Student: The target is integration host factor subunit alpha from Caulobacter vibrioides: MKGATLTRADLCEAVHEEVGLTRQDCAGLVERTLDLVAEALEQGETVKLSGFGVFQVRAKRARMGRNPKTGEPAEIEPRRVIGFRASQVMKARIDRALGG

The starting nanobody is: QVQLVESGGGLVQAGGSLRLSCAASGRIYSILAMAWFRQAPGKEREFVAAVLDGGSTNYADSVKGRFTISRDNAKNTVFLQMNSLKPEDTAVYYCAARIVLREGGTRIFNKYWGQGTQVTVSS

A model of the two together, with the target as the first chain:
Amino acid sequence: MKGATLTRADLCEAVHEEVGLTRQDCAGLVERTLDLVAEALEQGETVKLSGFGVFQVRAKRARMGRNPKTGEPAEIEPRRVIGFRASQVMKARIDRALGG
Amino acid sequence: QVQLVESGGGLVQAGGSLRLSCAASGRIYSILAMAWFRQAPGKEREFVAAVLDGGSTNYADSVKGRFTISRDNAKNTVFLQMNSLKPEDTAVYYCAARIVLREGGTRIFNKYWGQGTQVTVSS
């Protein structure tokens, strides 16, 4: 089985096959949903997809590094990462499917 | 938190018309899509029609040309105008919606279903 990476196109095709929406409408729906998720995260808000999981923005702590030009200590600025935590429903589904 | 309330079902003769409505209530941030599904006795639930938040509509082949879905965004209400009804349209019709709620600093994406309304088409 190659790569196993699910793409936007794969999601759009799955929606098209399930409900018969045009591919244009499927693509629009997928894109709009992802845009709404991104908009929430950009504002620092948490996104909960019920029965699936939670996305949240977390700050990484500032830490000391070294200026590569001078060798002197320099603070590495805090950065933000997006975390994901699966719901209990999703964890149970995965456990059943993979060898629970 | 969110309720979908359907109305407009009933008994009608073949060739007749019915108009279903479904109102979404609650602290709604956004509605991505509203749709109708139906389930006849002994059959699986099937898609009927949907309207997306951009206004695009879609229909199952079995109802194209006879059913029209529309949406009143001010009232968070979707309608299904059913014309030229046939006995095979007999089913419980369910409203469904993909809704985003906003509670504090969290946006919650979920799917909601109404309780269903019976449509019976007699020959």

Tutor: All structures and binding changes here are computational predictions, not measurements.

Student: Numbering each chain sequentially, the first variant swaps binder F to D at position 109 and N to T at position 110. F109 rests against target L36, V37, V47 and L49, and N110 hydrogen-bonds to target S50. Tell me if this compromises binding.

Tutor: Yes, predicted binding is compromised, so the start remains the baseline. T110 keeps the S50 bond, but D109 loses V37 and V47. A charge among hydrophobic side chains is probably costly, though the two swaps aren't separated.

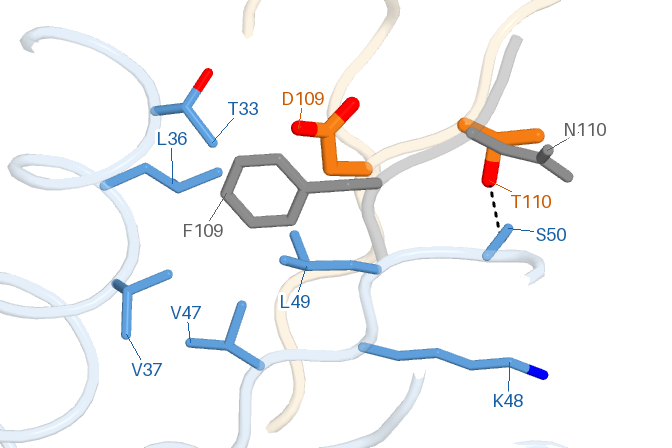
Binder F to D at position 109 and N to T at position 110 near target L36, V37, V47, L49 and S50, with old side chains gray, new ones orange and target residues blue. Only one of the repeated predictions is pictured each time, with dashes for its possible hydrogen bonds; the discussion ignores those that don't recur across predictions.

Student: Binder A33 has no stable contact. Up, down, or flat: binding after A to M at position 33?

Tutor: Up, in the model, making this the baseline. M33 only grazes target L29, while binder N58 gains a hydrogen bond to the backbone of target T22. These small changes don't clearly explain the gain.

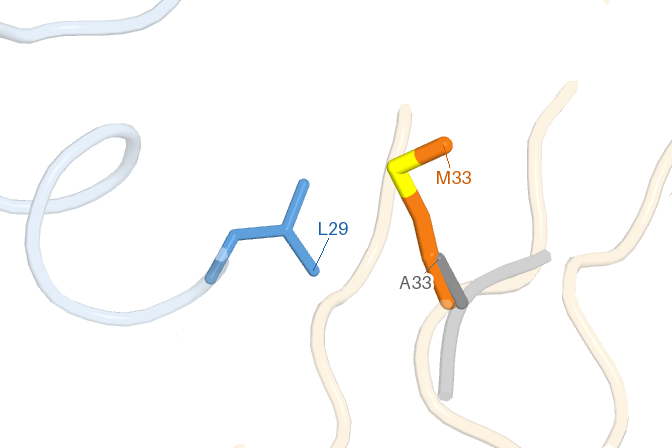
Binder A to M at position 33, beside target L29.

Student: Next come S to V at position 30 and R to W at position 107. S30 brushes target R32 and L36; R107 touches target A40, bonds to Q43 and forms a salt bridge with E45. How does binding shift, if at all?

Tutor: It shifts upward in the prediction, and both swaps carry forward. V30 settles against L36, while W107 spreads over target L36, E39, A40 and E45, hydrogen-bonding to E45 and keeping the backbone bonds to target T46 and K48. Either swap may help by covering hydrophobic surface.

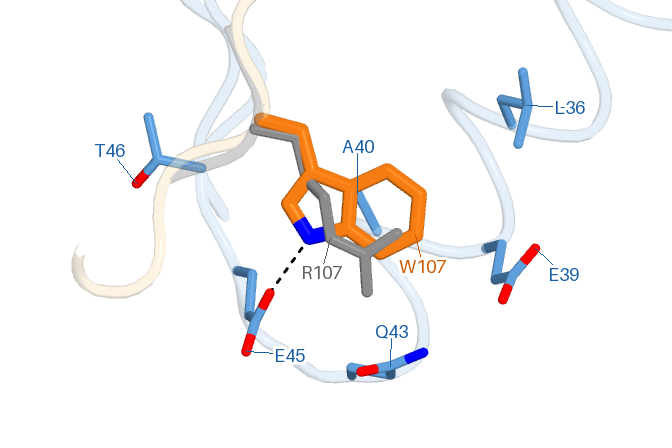
Binder R to W at position 107, among target L36, E39, A40, Q43 and E45.

Student: Binder D53 forms a salt bridge with target R32, and I108 skims target K48 and S50. Are D to E at position 53 and I to M at position 108 likely to make the binder stickier?

Tutor: No, predicted binding is about unchanged, so the baseline stays. E53 keeps the bridge and M108 leans on K48, but binder F109 loses a hydrogen bond with S50. The small changes may cancel.

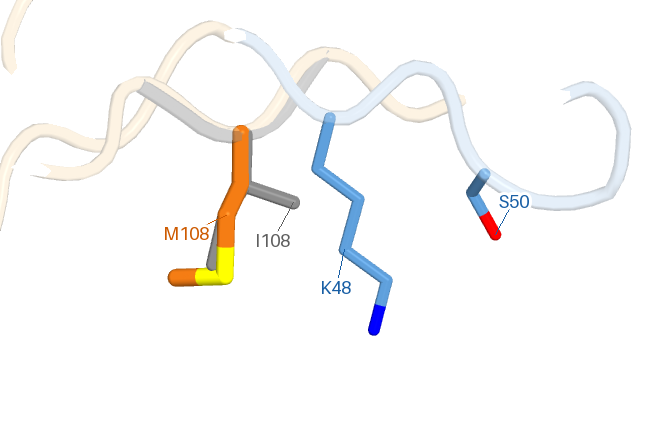
Binder I to M at position 108, near target K48 and S50.

Student: Binder F109 nestles among target T33, L36, V37, V47 and L49. Is it correct that F to N at position 109 outperforms the baseline?

Tutor: Incorrect; it is predicted to underperform by a wide margin. N109 keeps backbone bonds to target K48 and S50 but packs only against L49, and binder W107 loses L36. A small polar side chain apparently cannot replace the ring in this hydrophobic pocket.

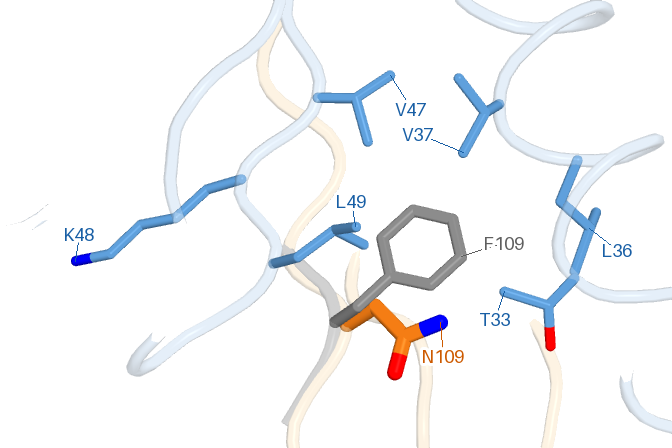
Binder F to N at position 109, among target T33, L36, V37, V47 and L49.

Student: Now D to E at position 53 comes with N to G at position 58. D53 pairs with target R32; N58 touches target L21 and bonds to T22 and D25. Does this compromise binding?

Tutor: It doesn't; it strengthens predicted binding and becomes the baseline. E53 keeps the salt bridge. G58 gives up the hydrogen bonds, but binder F47 now meets target G20, and binder L52 reaches target L21 and L29. Removing a side chain may let its neighbors approach, although neither swap is tested alone.

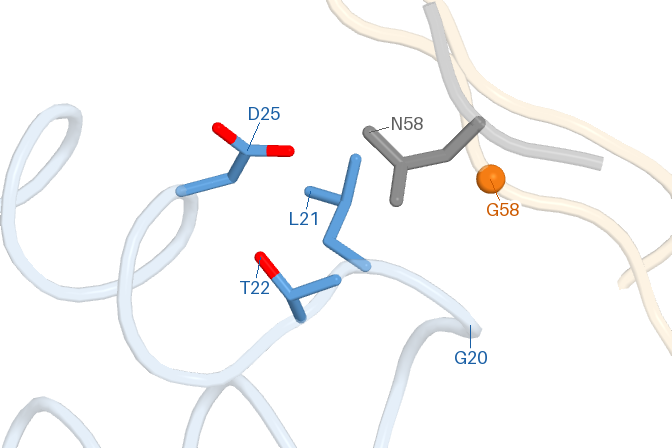
Binder N to G at position 58, near target G20, L21, T22 and D25.

Student: Binder Y29 hydrogen-bonds to target E39, and binder L32 lies against target L29, R32 and L36. Up, down, or flat after Y to L at position 29 and L to V at position 32?

Tutor: Flat, as computed, so neither is kept. The E39 bond disappears, and V32 reaches only target L29, suggesting that the lost contacts contribute little.

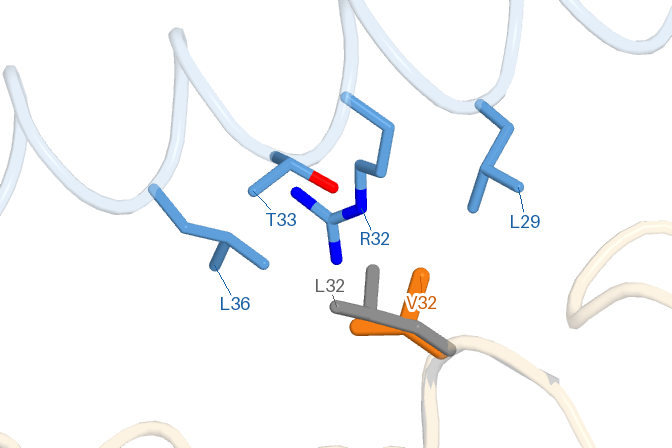
Binder L to V at position 32, facing target L29, R32, T33 and L36.

Student: Binder V30 sits against target L36. How does binding shift with V to I at position 30?

Tutor: It doesn't shift appreciably in the model, and V30 stays. I30 touches the same leucine, so its extra carbon seems to add little.

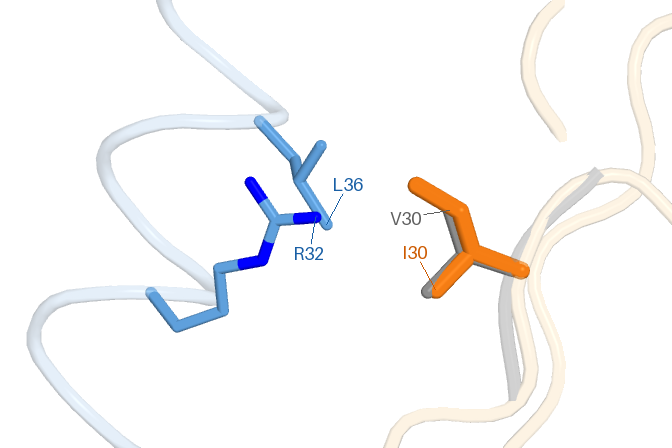
Binder V to I at position 30, beside target R32 and L36.

Student: Binder T57 grazes target L21, and G105 bonds backbone to backbone with target T46. Are T to S at position 57 and G to L at position 105 likely to make it stickier?

Tutor: No, expect little change; the baseline holds. S57 still grazes L21, and L105 adds contact with target E45. The T46 bond survives, and may matter more than the side chain.

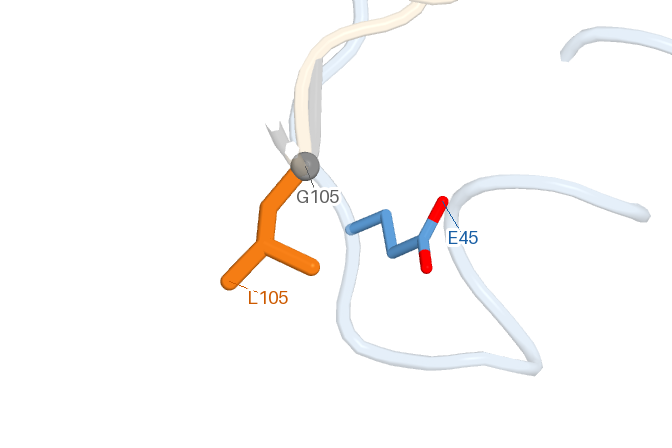
Binder G to L at position 105, beside target E45.

Student: Binder S56 hydrogen-bonds to target D25. Is it correct that S to G at position 56 outperforms the baseline?

Tutor: Incorrect; predicted performance is on par, and S56 stays. G56 loses the bond and only brushes target L21 and D25. Such a bond may be worth little because water can replace it.

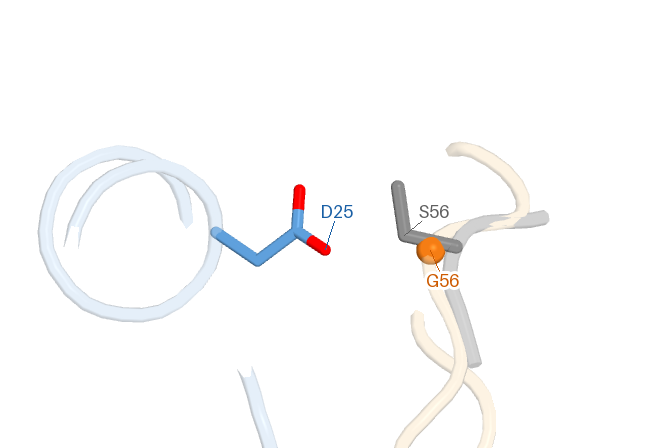
Binder S to G at position 56, beside target D25.

Student: Take T to D at position 57 and G to S at position 105, where the old residues skim target L21 and bond to target T46, respectively. Tell me if that compromises binding.

Tutor: No, modelled binding is intact, though neither swap is adopted. D57 makes only glancing contacts, while S105 touches target E45 and keeps the backbone bond. Position 57 seems peripheral enough to tolerate a charge.

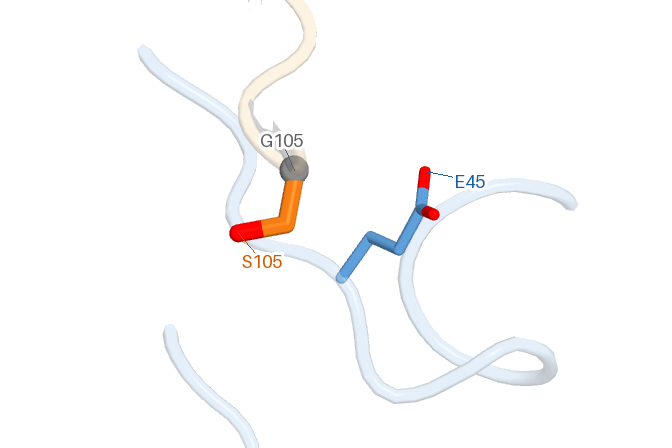
Binder G to S at position 105, beside target E45.

Student: Binder I108 lightly touches target K48 and S50. Up, down, or flat after I to E at position 108?

Tutor: Flat, by prediction, so I108 remains. E108 lies against K48 without forming a salt bridge, and binder F109 loses a bond with S50. Placing opposite charges close together doesn't guarantee a gain.

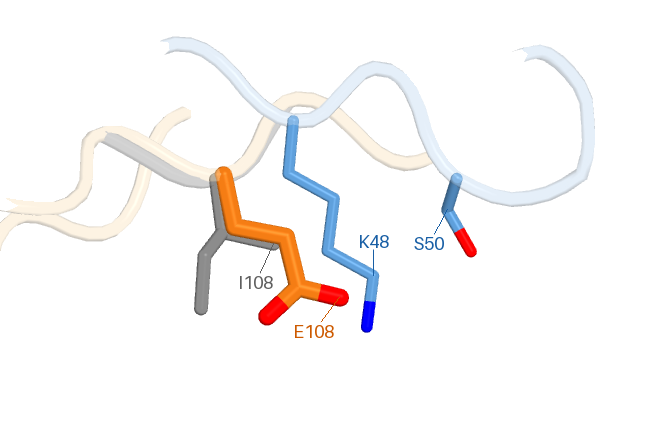
Binder I to E at position 108, near target K48 and S50.

Student: Binder V100 just reaches target L36, and T106 rests on target T46. How does binding shift with V to Y at position 100 and T to H at position 106?

Tutor: It shifts downward in the model, and both are dropped. Y100 contacts L36 and bonds to its backbone, and H106 bonds to T46. However, binder V30 and L32 lose L36, and binder R102 loses its bond to target Q43. The tyrosine may crowd its neighbors, though the histidine could also contribute.

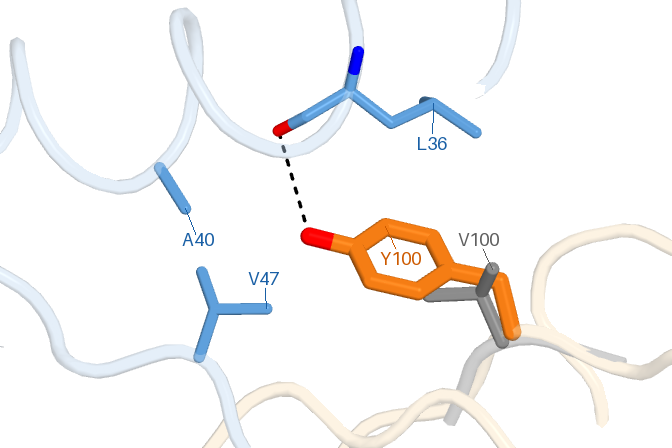
Binder V to Y at position 100, near target L36, A40 and V47.

Student: Binder G58 skims target G20 and L21, while W107 covers target L36, E39, A40 and E45. Are G to N at position 58 and W to R at position 107 likely to make it stickier?

Tutor: No, it is predicted to be less sticky, so the baseline stands. N58 regains its hydrogen bonds and R107 forms salt bridges with E39 and E45, but position 107 loses L36 and binder L52 loses target L29. Across this pair of swaps, hydrophobic packing appears to outweigh added polar bonds.

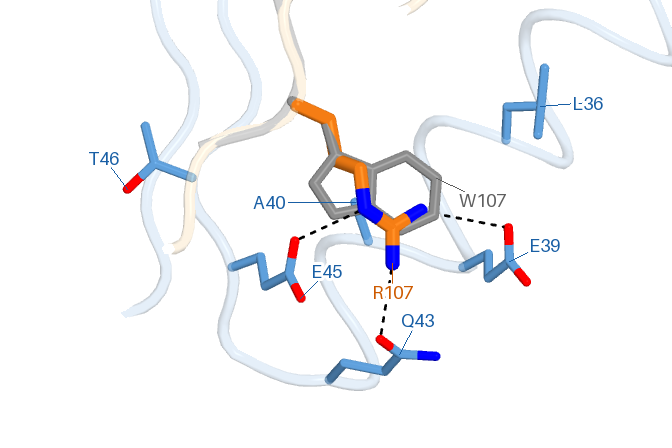
Binder W to R at position 107, among target L36, E39, A40, Q43 and E45.

Student: Consider G to R at position 58 and G to F at position 105. The first glycine grazes target G20 and L21; the second bonds to target T46. Is it correct that this variant outperforms the baseline?

Tutor: Incorrect; it underperforms in the prediction. R58 meets L21 and F105 meets target E45, but binder F47 loses target V19 and G20, and binder L52 loses target L29. Bulk at 58 plausibly holds the surfaces apart, although that swap isn't isolated.

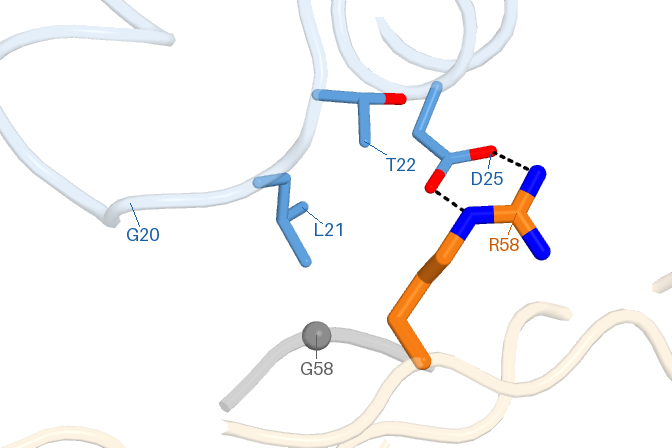
Binder G to R at position 58, near target G20, L21, T22 and D25.

Student: Binder L52 fits against target L21, D25 and L29. Tell me if L to F at position 52 compromises binding.

Tutor: Yes, computed binding is compromised, so L52 stays. F52 touches the same residues, but binder F47 moves from target G20 to L21. The larger, rigid ring may fit this patch less well.

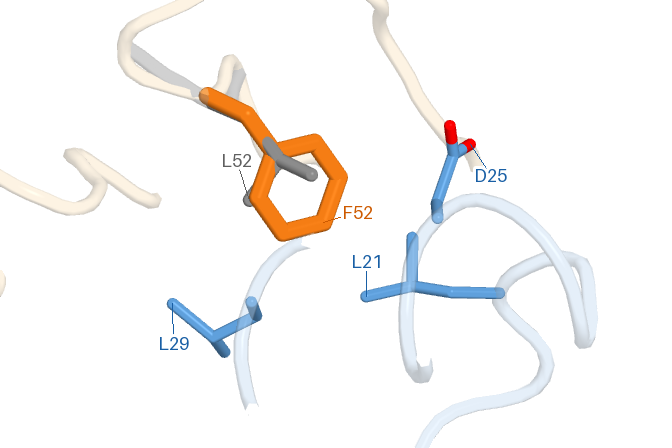
Binder L to F at position 52, facing target L21, D25 and L29.

Student: Binder Y59 hardly reaches target G20. Up, down, or flat after Y to N at position 59?

Tutor: Flat, in the model, leaving the baseline unchanged. N59 makes the same faint contact, so this position probably contributes little.

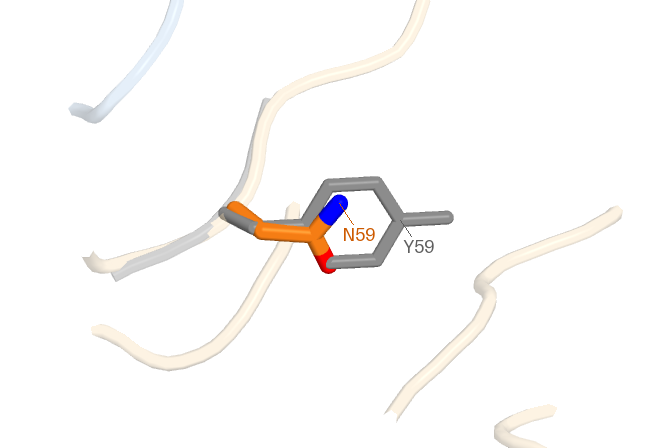
Binder Y to N at position 59, with no target residue close enough to draw.

Student: Binder W107 spans target L36, E39, A40 and E45, and F109 fills the pocket beside target V37. How does binding shift with W to Y at position 107 and F to Y at position 109?

Tutor: It shifts sharply downward in the prediction, and neither is kept. Y107 loses L36, E39 and the hydrogen bond to E45. Y109 keeps the pocket contacts and adds a bond to the backbone of V37. Reduced coverage at 107, the cost of burying a hydroxyl at 109, or both could be responsible.

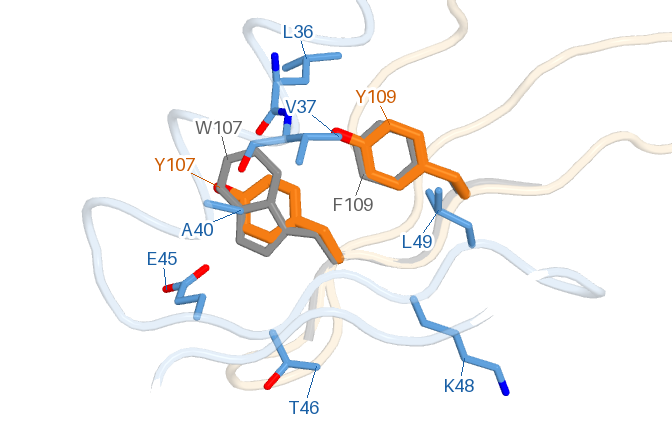
Binder W to Y at position 107 and F to Y at position 109, near target L36, V37, A40, E45 and L49.

Student: Binder L32 contacts target L29, R32 and L36, and G105 bonds to target T46. Are L to I at position 32 and G to Y at position 105 likely to make it stickier?

Tutor: No, expected binding is about the same, and the baseline stays. I32 retains only L36, while Y105 keeps the backbone bond and touches target E45. Both positions seem tolerant.

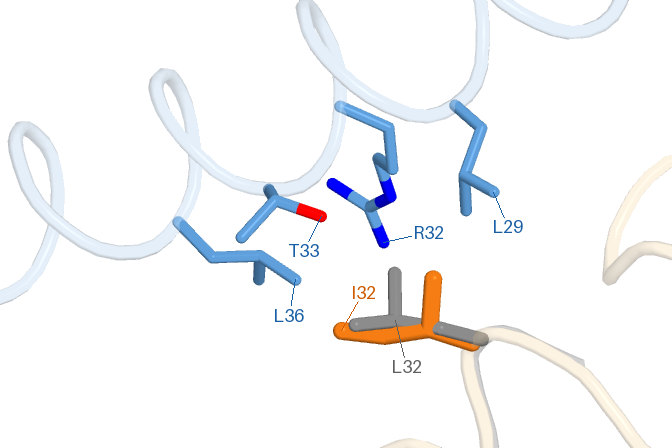
Binder L to I at position 32, facing target L29, R32, T33 and L36.

Student: Which design comes out best overall?

Tutor: The best carries V30, M33, E53, G58 and W107: QVQLVESGGGLVQAGGSLRLSCAASGRIYVILMMAWFRQAPGKEREFVAAVLEGGSTGYADSVKGRFTISRDNAKNTVFLQMNSLKPEDTAVYYCAARIVLREGGTWIFNKYWGQGTQVTVSS

It is predicted to bind far better than the start, with a confidently modelled interface.

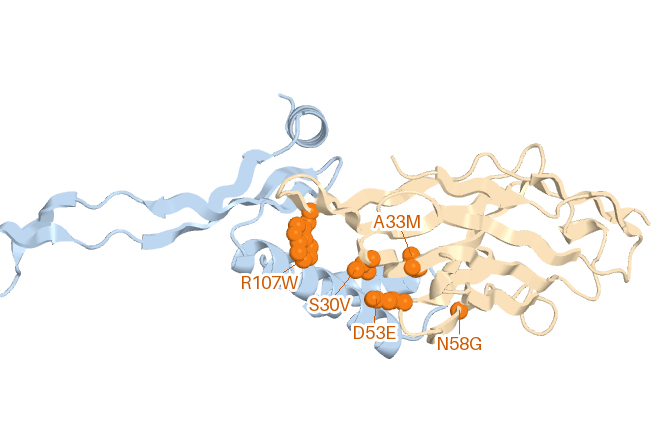
The final complex, with the target pale blue, the binder pale orange and side chains that differ from the start as orange spheres.

Student: What does this target want from a binder?

Tutor: The predictions favor a CDR3 loop whose backbone, at positions 105, 107 and 109, pairs with target T46, K48 and S50 along a strand and just beyond it. Phenylalanine at 109 fills the hydrophobic pocket between that strand and a helix, and tryptophan at 107 covers target L36, E39, A40 and E45.

They also favor medium-sized aliphatic side chains at binder positions 30 and 32 near target L36, and leucine at 52 against target L21 and L29. The best design has methionine at 33, an acidic residue at 53 facing target R32, and glycine at 58, which seems to allow closer packing. Binder positions 56, 57, 59, 105 and 108 tolerate change without a clear gain.

Above all, the predictions argue against polar replacements at 109. They also disfavor phenylalanine at 52 and, less certainly because the swaps come in pairs, added bulk at 58 or 100 and loss of the tryptophan at 107. Extra hydrogen bonds or salt bridges seem a poor trade here when they cost hydrophobic fit.